# Editing a minibinder against a bacterial GCN5-related N-acetyltransferase

Target, a bacterial GCN5-related N-acetyltransferase: MEIQMMQKGHILWDKTILFAQSCSWKAGSYLAERMKVNAFKDWERVVAAIENENIIGYCTLSEKDELSEEYEYSPFIGFVFVDEQHRGKRISEKMIQHILSYAKSIGFRTVYIMSGEQGLYEKYGFEKIGDFHTIYGTKDQLFHISL

Starting binder: LKELIKELREIAETTEDPDEAMKKAQKFQEEKGNLKDEEKRKKLAREYAKVVGKIFVRMILKEQANQ

Here is the predicted structure of the unmutated complex.
């Protein structure tokens, strides 16, 4: 299993678009649309987990996620997905570890996650800050981790 | 560029079915999104991502209402 950090132009960029578009999680379609138009800043990244030349998971590092601009939290890990047949192997943790190392290397001191998952990100070392309203009108947990 | 952004936003605002709105937005971007001016193209791409995000939430809420 291999982890690849990517921007538009990466050899796996288009393959990751197709995977995100077709995977079991509907949010993948939204990520695919962002990738098609390259709606990413130069430091932002899409990350893929690869096994036997197949994409089996993805996530992102970006400036903003589901919170309104009145909140100054940044950057976020988002779109965390692992294929159902590969779950329970801590693949999301491995992808997140790569993102955290990258984020630290470019000067960030804290990284955030918005998620409804119970217990998962705490196990990965994140601490819950609270519950926040998203820009979509829903409510989710906000986590952080110091680098 | 302002007129293109307005047209794009109107797709999301005036198309009642979110699945149809998504198809219209995708067609709009395919047909009109490849602007020669790089800065205008990037600005439209950012606006497209915002519009698609809003349509996507509407698609999720529609699906949940049908469950």
């Amino acid at each position: 299993m291999e982890i690849q950090m990517m921007q538009k132009g990466h050899i796996l960029w288009d393959k990751t678009i197709l995977f995100a578009q077709s995977c079991s999680w509907k949010a993948g379609s939204y990520l695919a649309e962002r990738m098609k138009v390259n709606a990413f800043k130069d430091w932002e990244r899409v990350v893929a987990a690869i096994e036997n030349e197949n994409i089996i998971g993805y996530c992102t590092l970006s400036e903003k996620d589901e919170l309104s601009e009145e909140y100054e939290y940044s950057p976020f890990i988002g779109f965390v997905f692992v294929d159902e047949q590969h779950r329970g192997k801590r693949i999301s943790e491995k992808m997140i570890q790569h993102i955290l190392s990258y984020a630290k290397s470019i000067g960030f001191r804290t990284v955030y996650i918005m998620s409804g998952e119970q217990g998962l990100y705490e196990k990965y070392g994140f601490e819950k800050i609270g519950d926040f309203h998203t820009i979509y009108g829903t409510k989710d947990q906000l986590f952080h981790i110091s680098l | 560029l302002k007129e293109l952004i307005k047209e794009l936003r109107e797709i999301a605002e005036t198309t009642e079915d979110p699945d149809e709105a998504m198809k219209k937005a995708q067609k709009f971007q395919e047909e009109k999104g490849n602007l020669k001016d790089e800065e205008k193209r990037k600005k439209l791409a950012r606006e497209y991502a915002k519009v698609v995000g809003k349509i996507f939430v509407r698609m999720i809420l529609k699906e949940q209402a049908n469950q």

All structures here are predictions, and every outcome is computed from them rather than measured.

## Candidate 1: Ala45→Lys/Gly53→Thr

The edits Ala45→Lys/Gly53→Thr sharply decrease predicted affinity relative to the parent, meaning the best design so far, here the starting binder. In the parent's helix 3, Ala45 rests against target Val37, and Gly53 grazes target Tyr30 and Tyr136. The candidate cannot be placed reliably on the target. Either larger side chain could crowd the interface, and both are dropped.

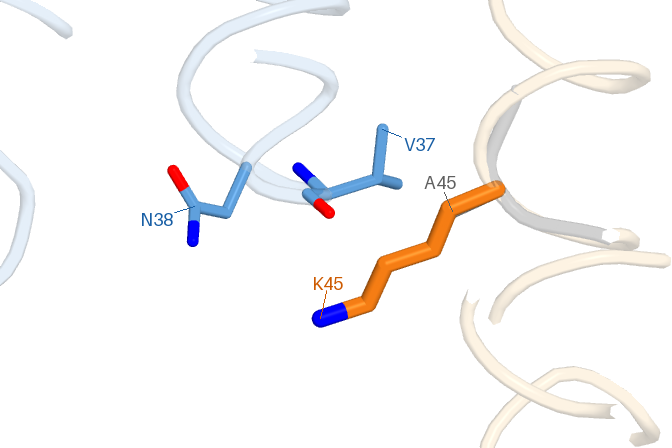
Ala45→Lys overlaid on the parent's pose near target Val37 and Asn38, with the old side chain gray, the new one orange and target residues blue. Here and below, any dashes link polar atoms that lie close in one sampled model; the discussion ignores those that don't recur across predictions.

## Candidate 2: Ala49→Ile/Glu63→Lys

With Ala49→Ile/Glu63→Lys, both in helix 3, predicted affinity holds about steady. Ala49 meets only target Arg34, whereas isoleucine also reaches Tyr30, Glu33 and Val37. Meanwhile, Lys63 gives up the glutamate's salt bridge to target Lys26, and binder Phe56 and Ile60 lose touch with target Tyr30 and Lys26, respectively. Gains and losses may cancel, and the parent stays.

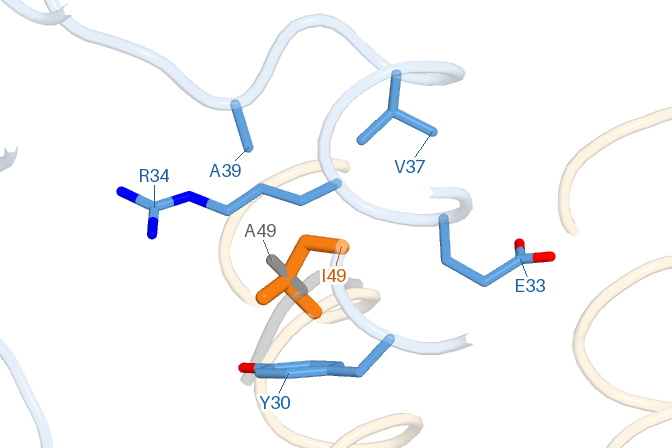
Ala49→Ile beside target Tyr30, Glu33, Arg34 and Val37.

## Candidate 3: Ala45→Tyr

Ala45→Tyr decreases predicted affinity. The alanine's methyl group lies against target Val37, but with a tyrosine ring in its place, no dependable binding arrangement emerges. The likely reading is that this spot has little spare room, which would also fit the earlier lysine. Alanine is retained.

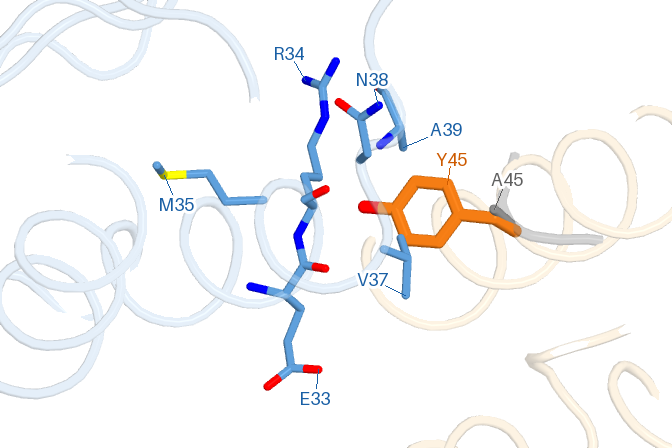
Ala45→Tyr overlaid on the parent's pose near target Arg34, Val37 and Asn38.

## Candidate 4: Tyr48→Phe

After Tyr48→Phe, predicted affinity falls steeply. Tyr48, in helix 3, hydrogen-bonds to target Glu33 and leans on target Val37. Phenylalanine lacks only the hydroxyl, yet the binder's placement becomes uncertain. This suggests that the hydrogen bond helps anchor the complex, and tyrosine stays.

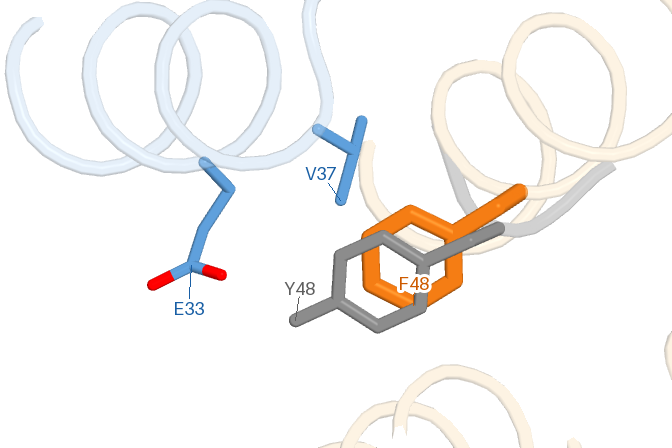
Tyr48→Phe with target Glu33 and Val37.

## Candidate 5: Tyr48→Phe/Glu63→Gln

Tyr48→Phe/Glu63→Gln brings a large decrease in predicted affinity. The pair removes the hydroxyl that bonds to target Glu33 and the charge that pairs with target Lys26, and the complex is not modelled with confidence. Since Phe48 alone has a similar effect, little can be concluded about Gln63. Neither edit is kept.

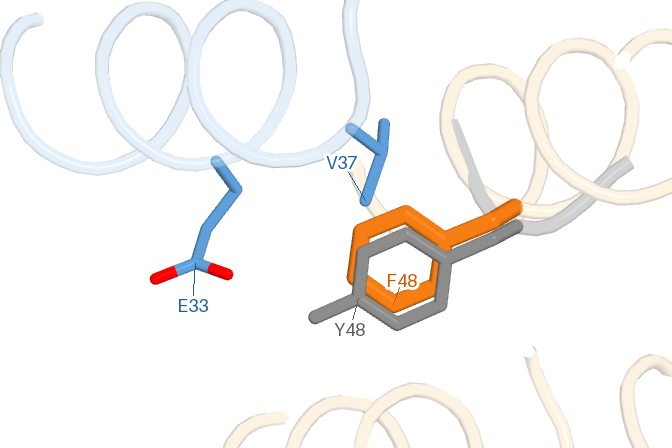
Tyr48→Phe, from the paired edit, next to target Glu33 and Val37.

## Candidate 6: Phe56→Gln

For Phe56→Gln, predicted affinity decreases greatly. The parent's ring extends from helix 3 to target Lys26, Ala27 and Tyr30, while the glutamine version finds no convincing fit. A polar amide is probably a poor partner for a methyl group, an aromatic ring and the hydrocarbon stem of a lysine. The edit is discarded.

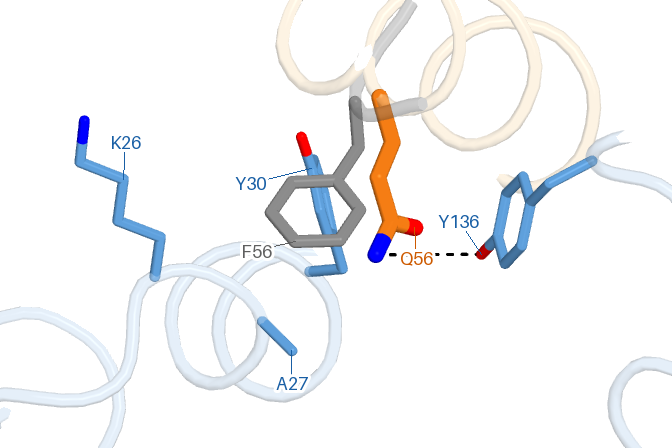
Phe56→Gln near target Lys26, Ala27 and Tyr30.

## Candidate 7: Gln26→Arg

Gln26→Arg leaves predicted affinity essentially unchanged. From helix 2, the glutamine touches target Glu33 and hydrogen-bonds to it. Arginine forms a salt bridge there instead, and binder Phe56 picks up target Ser29. Trading one polar interaction for another seems to gain little, so the parent stands.

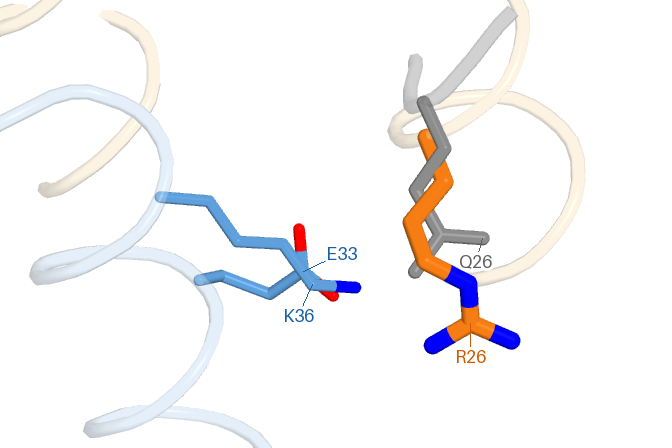
Gln26→Arg with target Glu33 and Lys36.

## Candidate 8: Tyr48→Val/Val57→Thr

The combination Tyr48→Val/Val57→Thr lowers predicted affinity by a wide margin. Valine at 48 cannot offer tyrosine's hydrogen bond to target Glu33, and threonine at 57 adds a hydroxyl where helix 3 meets target Tyr136. The model yields no trustworthy placement. Earlier results make position 48 the stronger suspect, though the edits are not separated, and both are dropped.

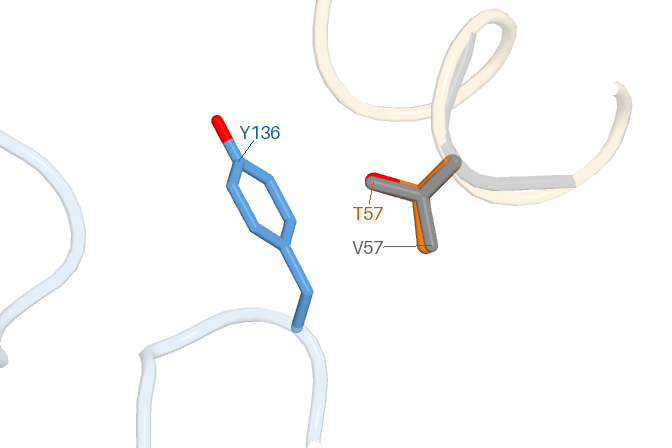
Val57→Thr overlaid on the parent's pose beside target Tyr136.

## Candidate 9: Arg46→Phe

With Arg46→Phe, predicted affinity increases greatly. The arginine, in helix 3, makes no lasting contact with the target. Phenylalanine settles against target Ala39 and Phe40, in a loop, and probably helps by burying nonpolar surface that a flexible, charged side chain leaves unused. This candidate becomes the parent.

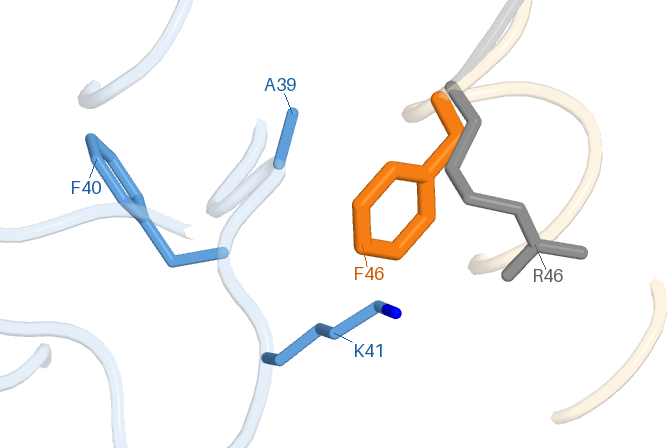
Arg46→Phe at target Ala39, Phe40 and Lys41.

## Candidate 10: Tyr48→Trp

Tyr48→Trp causes a steep decrease in predicted affinity. Tryptophan lies against target Glu33 and Val37, but the hydrogen bond to Glu33 disappears, as does binder Val52's contact with that residue. A new salt bridge from binder Lys42 to target Asp42 does not make up the difference. The position appears to need tyrosine's hydroxyl as well as a ring, and Tyr48 remains.

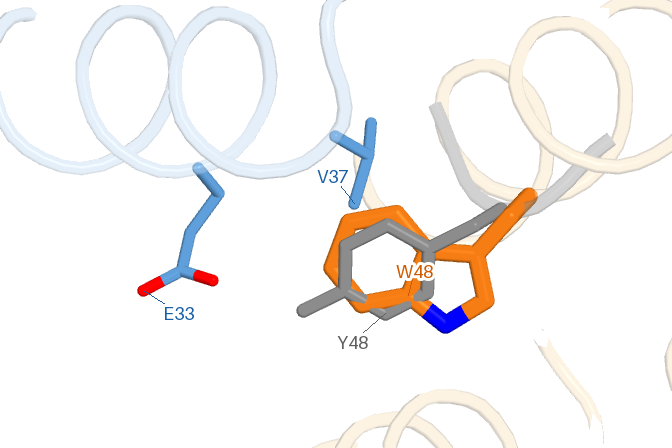
Tyr48→Trp beside target Glu33 and Val37.

## Candidate 11: Val57→Ala/Met59→Gln

Predicted affinity barely moves with Val57→Ala/Met59→Gln, both in helix 3. Alanine still reaches target Tyr136, as valine does, and position 59 has no persistent target partner before or after. The contact with Tyr136 seems to tolerate a smaller side chain. The parent is unchanged.

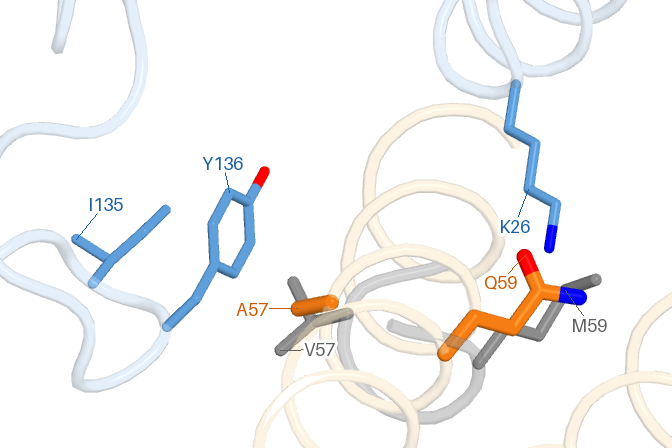
Val57→Ala/Met59→Gln with target Lys26, Ile135 and Tyr136.

## Candidate 12: Val57→Trp

Val57→Trp gives about the same predicted affinity as the parent. The large ring keeps the contact with target Tyr136 and extends to Thr138. Since alanine is also tolerated, position 57 probably lies at an open edge where size matters little. Valine stays.

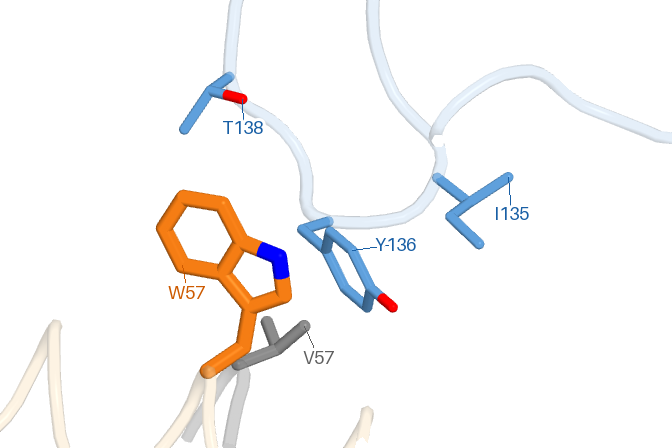
Val57→Trp near target Ile135, Tyr136 and Thr138.

## Candidate 13: Phe46→Tyr/Glu63→Lys

Under Phe46→Tyr/Glu63→Lys, predicted affinity drops sharply. Tyr46 still meets target Ala39 and Phe40 and adds hydrogen bonds to the backbone of Phe40 and Lys41. Lys63 replaces a salt bridge with a positive charge close to target Lys26. Repulsion is plausible, but Lys63 also appears in candidate 2 without a net loss, so the tyrosine may contribute. Neither edit is carried forward.

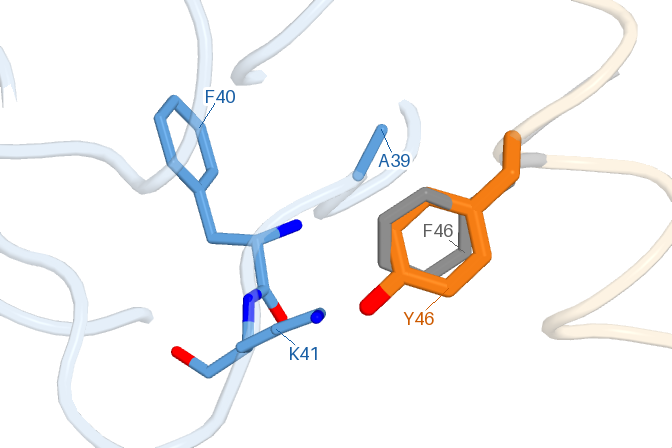
Phe46→Tyr with target Ala39, Phe40 and Lys41.

## Candidate 14: Phe56→Leu

Phe56→Leu results in a decrease in predicted affinity. Leucine preserves the contacts with target Lys26 and Tyr30 but no longer reaches Ala27. It is still nonpolar, so the difference may lie in how its shape fits, though the contacts alone cannot establish this. The parent keeps phenylalanine.

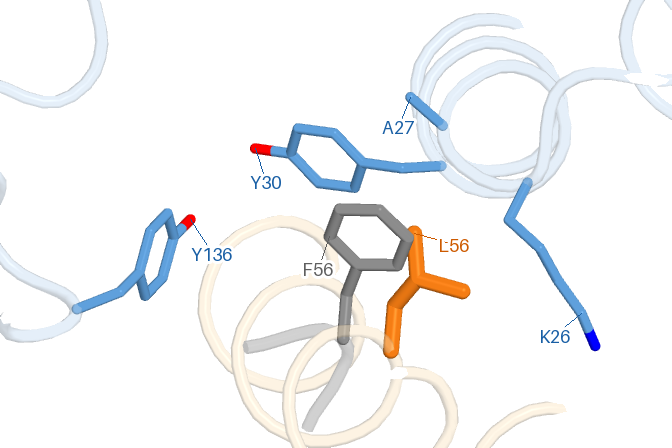
Phe56→Leu among target Lys26, Ala27 and Tyr30.

## Candidate 15: Lys42→Gln/Phe56→Val

Predicted affinity increases with Lys42→Gln/Phe56→Val, both in helix 3. Lys42 has no regular target partner in the parent, while glutamine brushes target Phe40. Val56 contacts target Lys26 and Tyr30 and misses Ala27, just as leucine does, so losing Ala27 cannot by itself explain the leucine result. The contacts do not clearly account for this gain, and neither edit is tested alone. Both pass into the new parent.

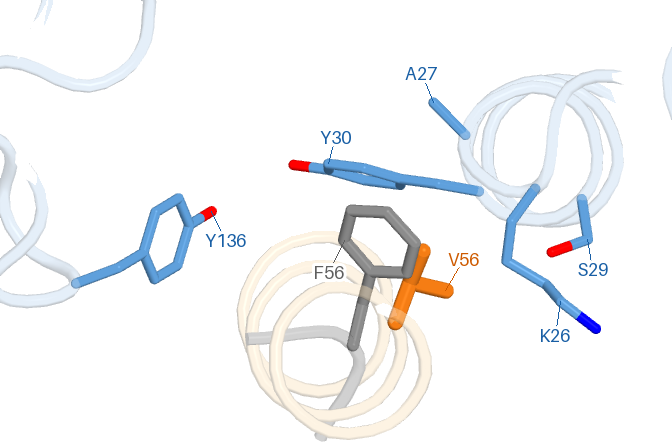
Phe56→Val near target Lys26, Ala27, Ser29 and Tyr30.

## Candidate 16: Tyr48→Lys/Val56→Glu

Tyr48→Lys/Val56→Glu decreases predicted affinity heavily. On paper, Lys48 could pair with target Glu33 and Glu56 with target Lys26, yet no reliable complex is predicted. Opposite charges apparently cannot replace the tyrosine's hydrogen bond and the nonpolar contacts with target Val37 and Tyr30. Either edit could be responsible, and both are set aside.

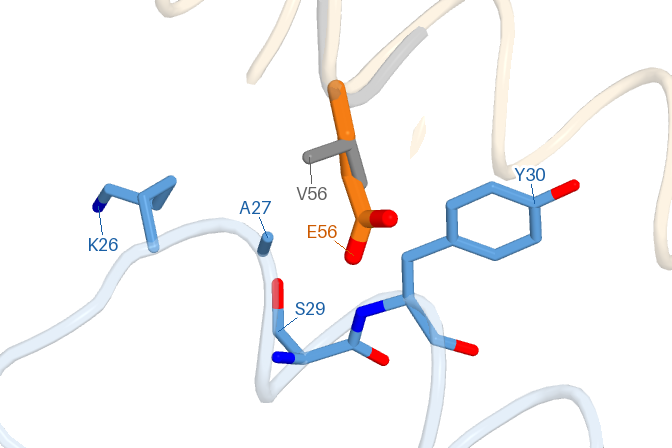
Val56→Glu overlaid on the parent's pose near target Lys26 and Tyr30.

## Candidate 17: Leu61→Ala

Leu61→Ala makes no appreciable difference to predicted affinity. Although position 61 belongs to helix 3, neither side chain engages the target consistently. Trimming it therefore removes no evident interaction, and the parent is retained.

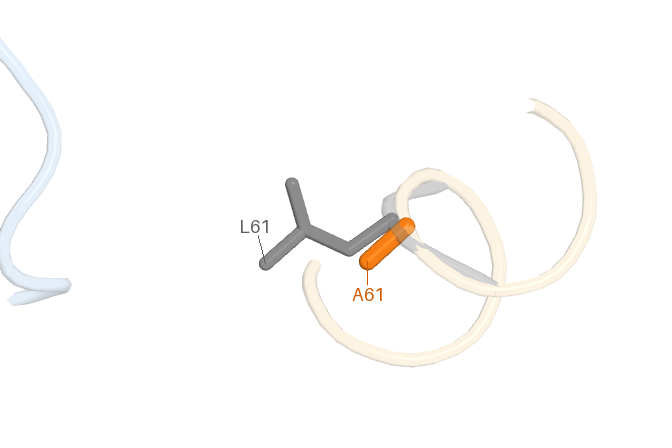
Leu61→Ala, with no target residue near enough to be drawn.

## Candidate 18: Lys23→Glu/Lys40→Glu

With Lys23→Glu/Lys40→Glu, predicted affinity stays roughly level. These positions, in helices 2 and 3 respectively, form no sustained target contact with either charge. Binder Tyr48 gains some packing against target Glu33, without evident benefit. The charge reversals are not adopted.

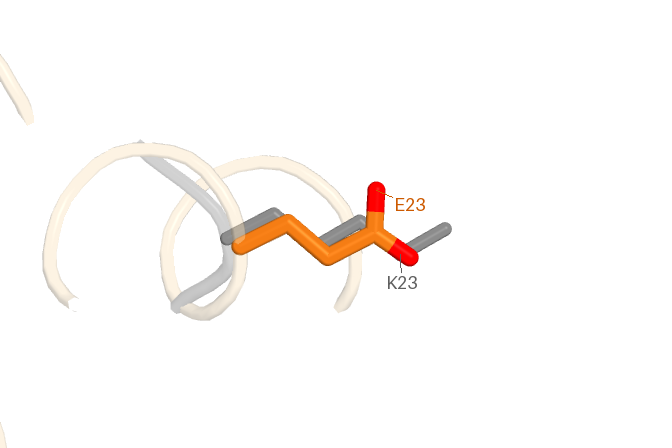
Lys23→Glu, with no target residue close enough to appear.

## Candidate 19: Glu30→Ala

After Glu30→Ala, predicted affinity is much as before. This helix 2 position stays clear of the target as either glutamate or alanine, which probably explains why its charge matters so little. The parent stays.

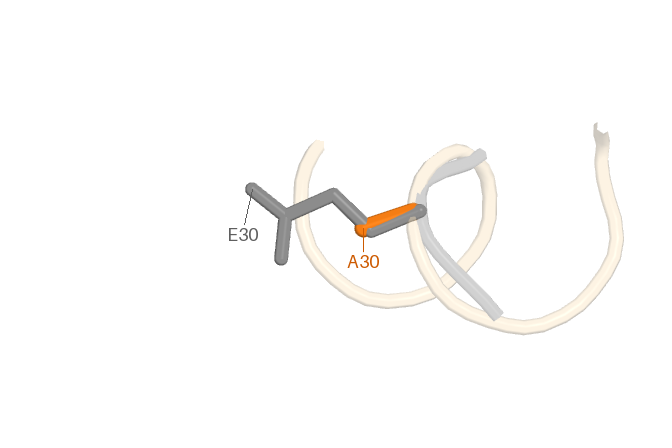
Glu30→Ala, with no target residue in drawing range.

## The best design

Candidate 15 is the best overall. It carries Lys42→Gln/Arg46→Phe/Phe56→Val, its interface is modelled with confidence, and its predicted affinity is far higher than the starting binder's.

Final binder: LKELIKELREIAETTEDPDEAMKKAQKFQEEKGNLKDEEKRQKLAFEYAKVVGKIVVRMILKEQANQ

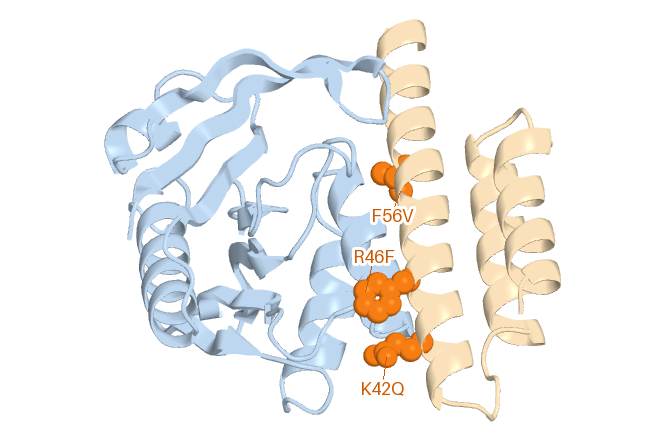
The whole final complex, with the target pale blue, the binder pale orange and the side chains that differ from the start as orange spheres.

## What the target wants from a binder

The predictions favor an interface carried mainly by binder helix 3, which covers the target's helical residues from Lys26 to Val37 and reaches the loop at Ala39, Phe40 and Lys41. Phenylalanine at binder position 46 covers that loop and provides the clearest single gain. Position 48 calls for tyrosine, which hydrogen-bonds to target Glu33 while resting on Val37. Every candidate that replaces it suffers a large predicted loss. Position 45, also against Val37, appears to need a small side chain such as alanine.

At position 56, facing target Lys26 and Tyr30, the predictions favor a nonpolar residue, but the particular one matters. Valine, accompanied by Gln42, gives the best result, and leucine does worse than phenylalanine. Position 57, against target Tyr136, accepts nonpolar side chains from alanine to tryptophan.

Other binder residues complete the modelled interface, mostly untested by editing. Val52 meets target Tyr30 and Glu33, Ile60 meets Lys26, Lys54 meets Tyr136, and Arg41 hydrogen-bonds to the backbone of Val37. From helix 2, Gln29 touches target Val37 and Gln26 bonds to Glu33, a role arginine fills about equally well.

The predictions argue against bulk at binder position 45, replacing Tyr48, polar or charged residues at 56, and combining Tyr46 with Lys63. They show little return from editing positions that stay clear of the target, such as 23, 30, 40, 59 and 61.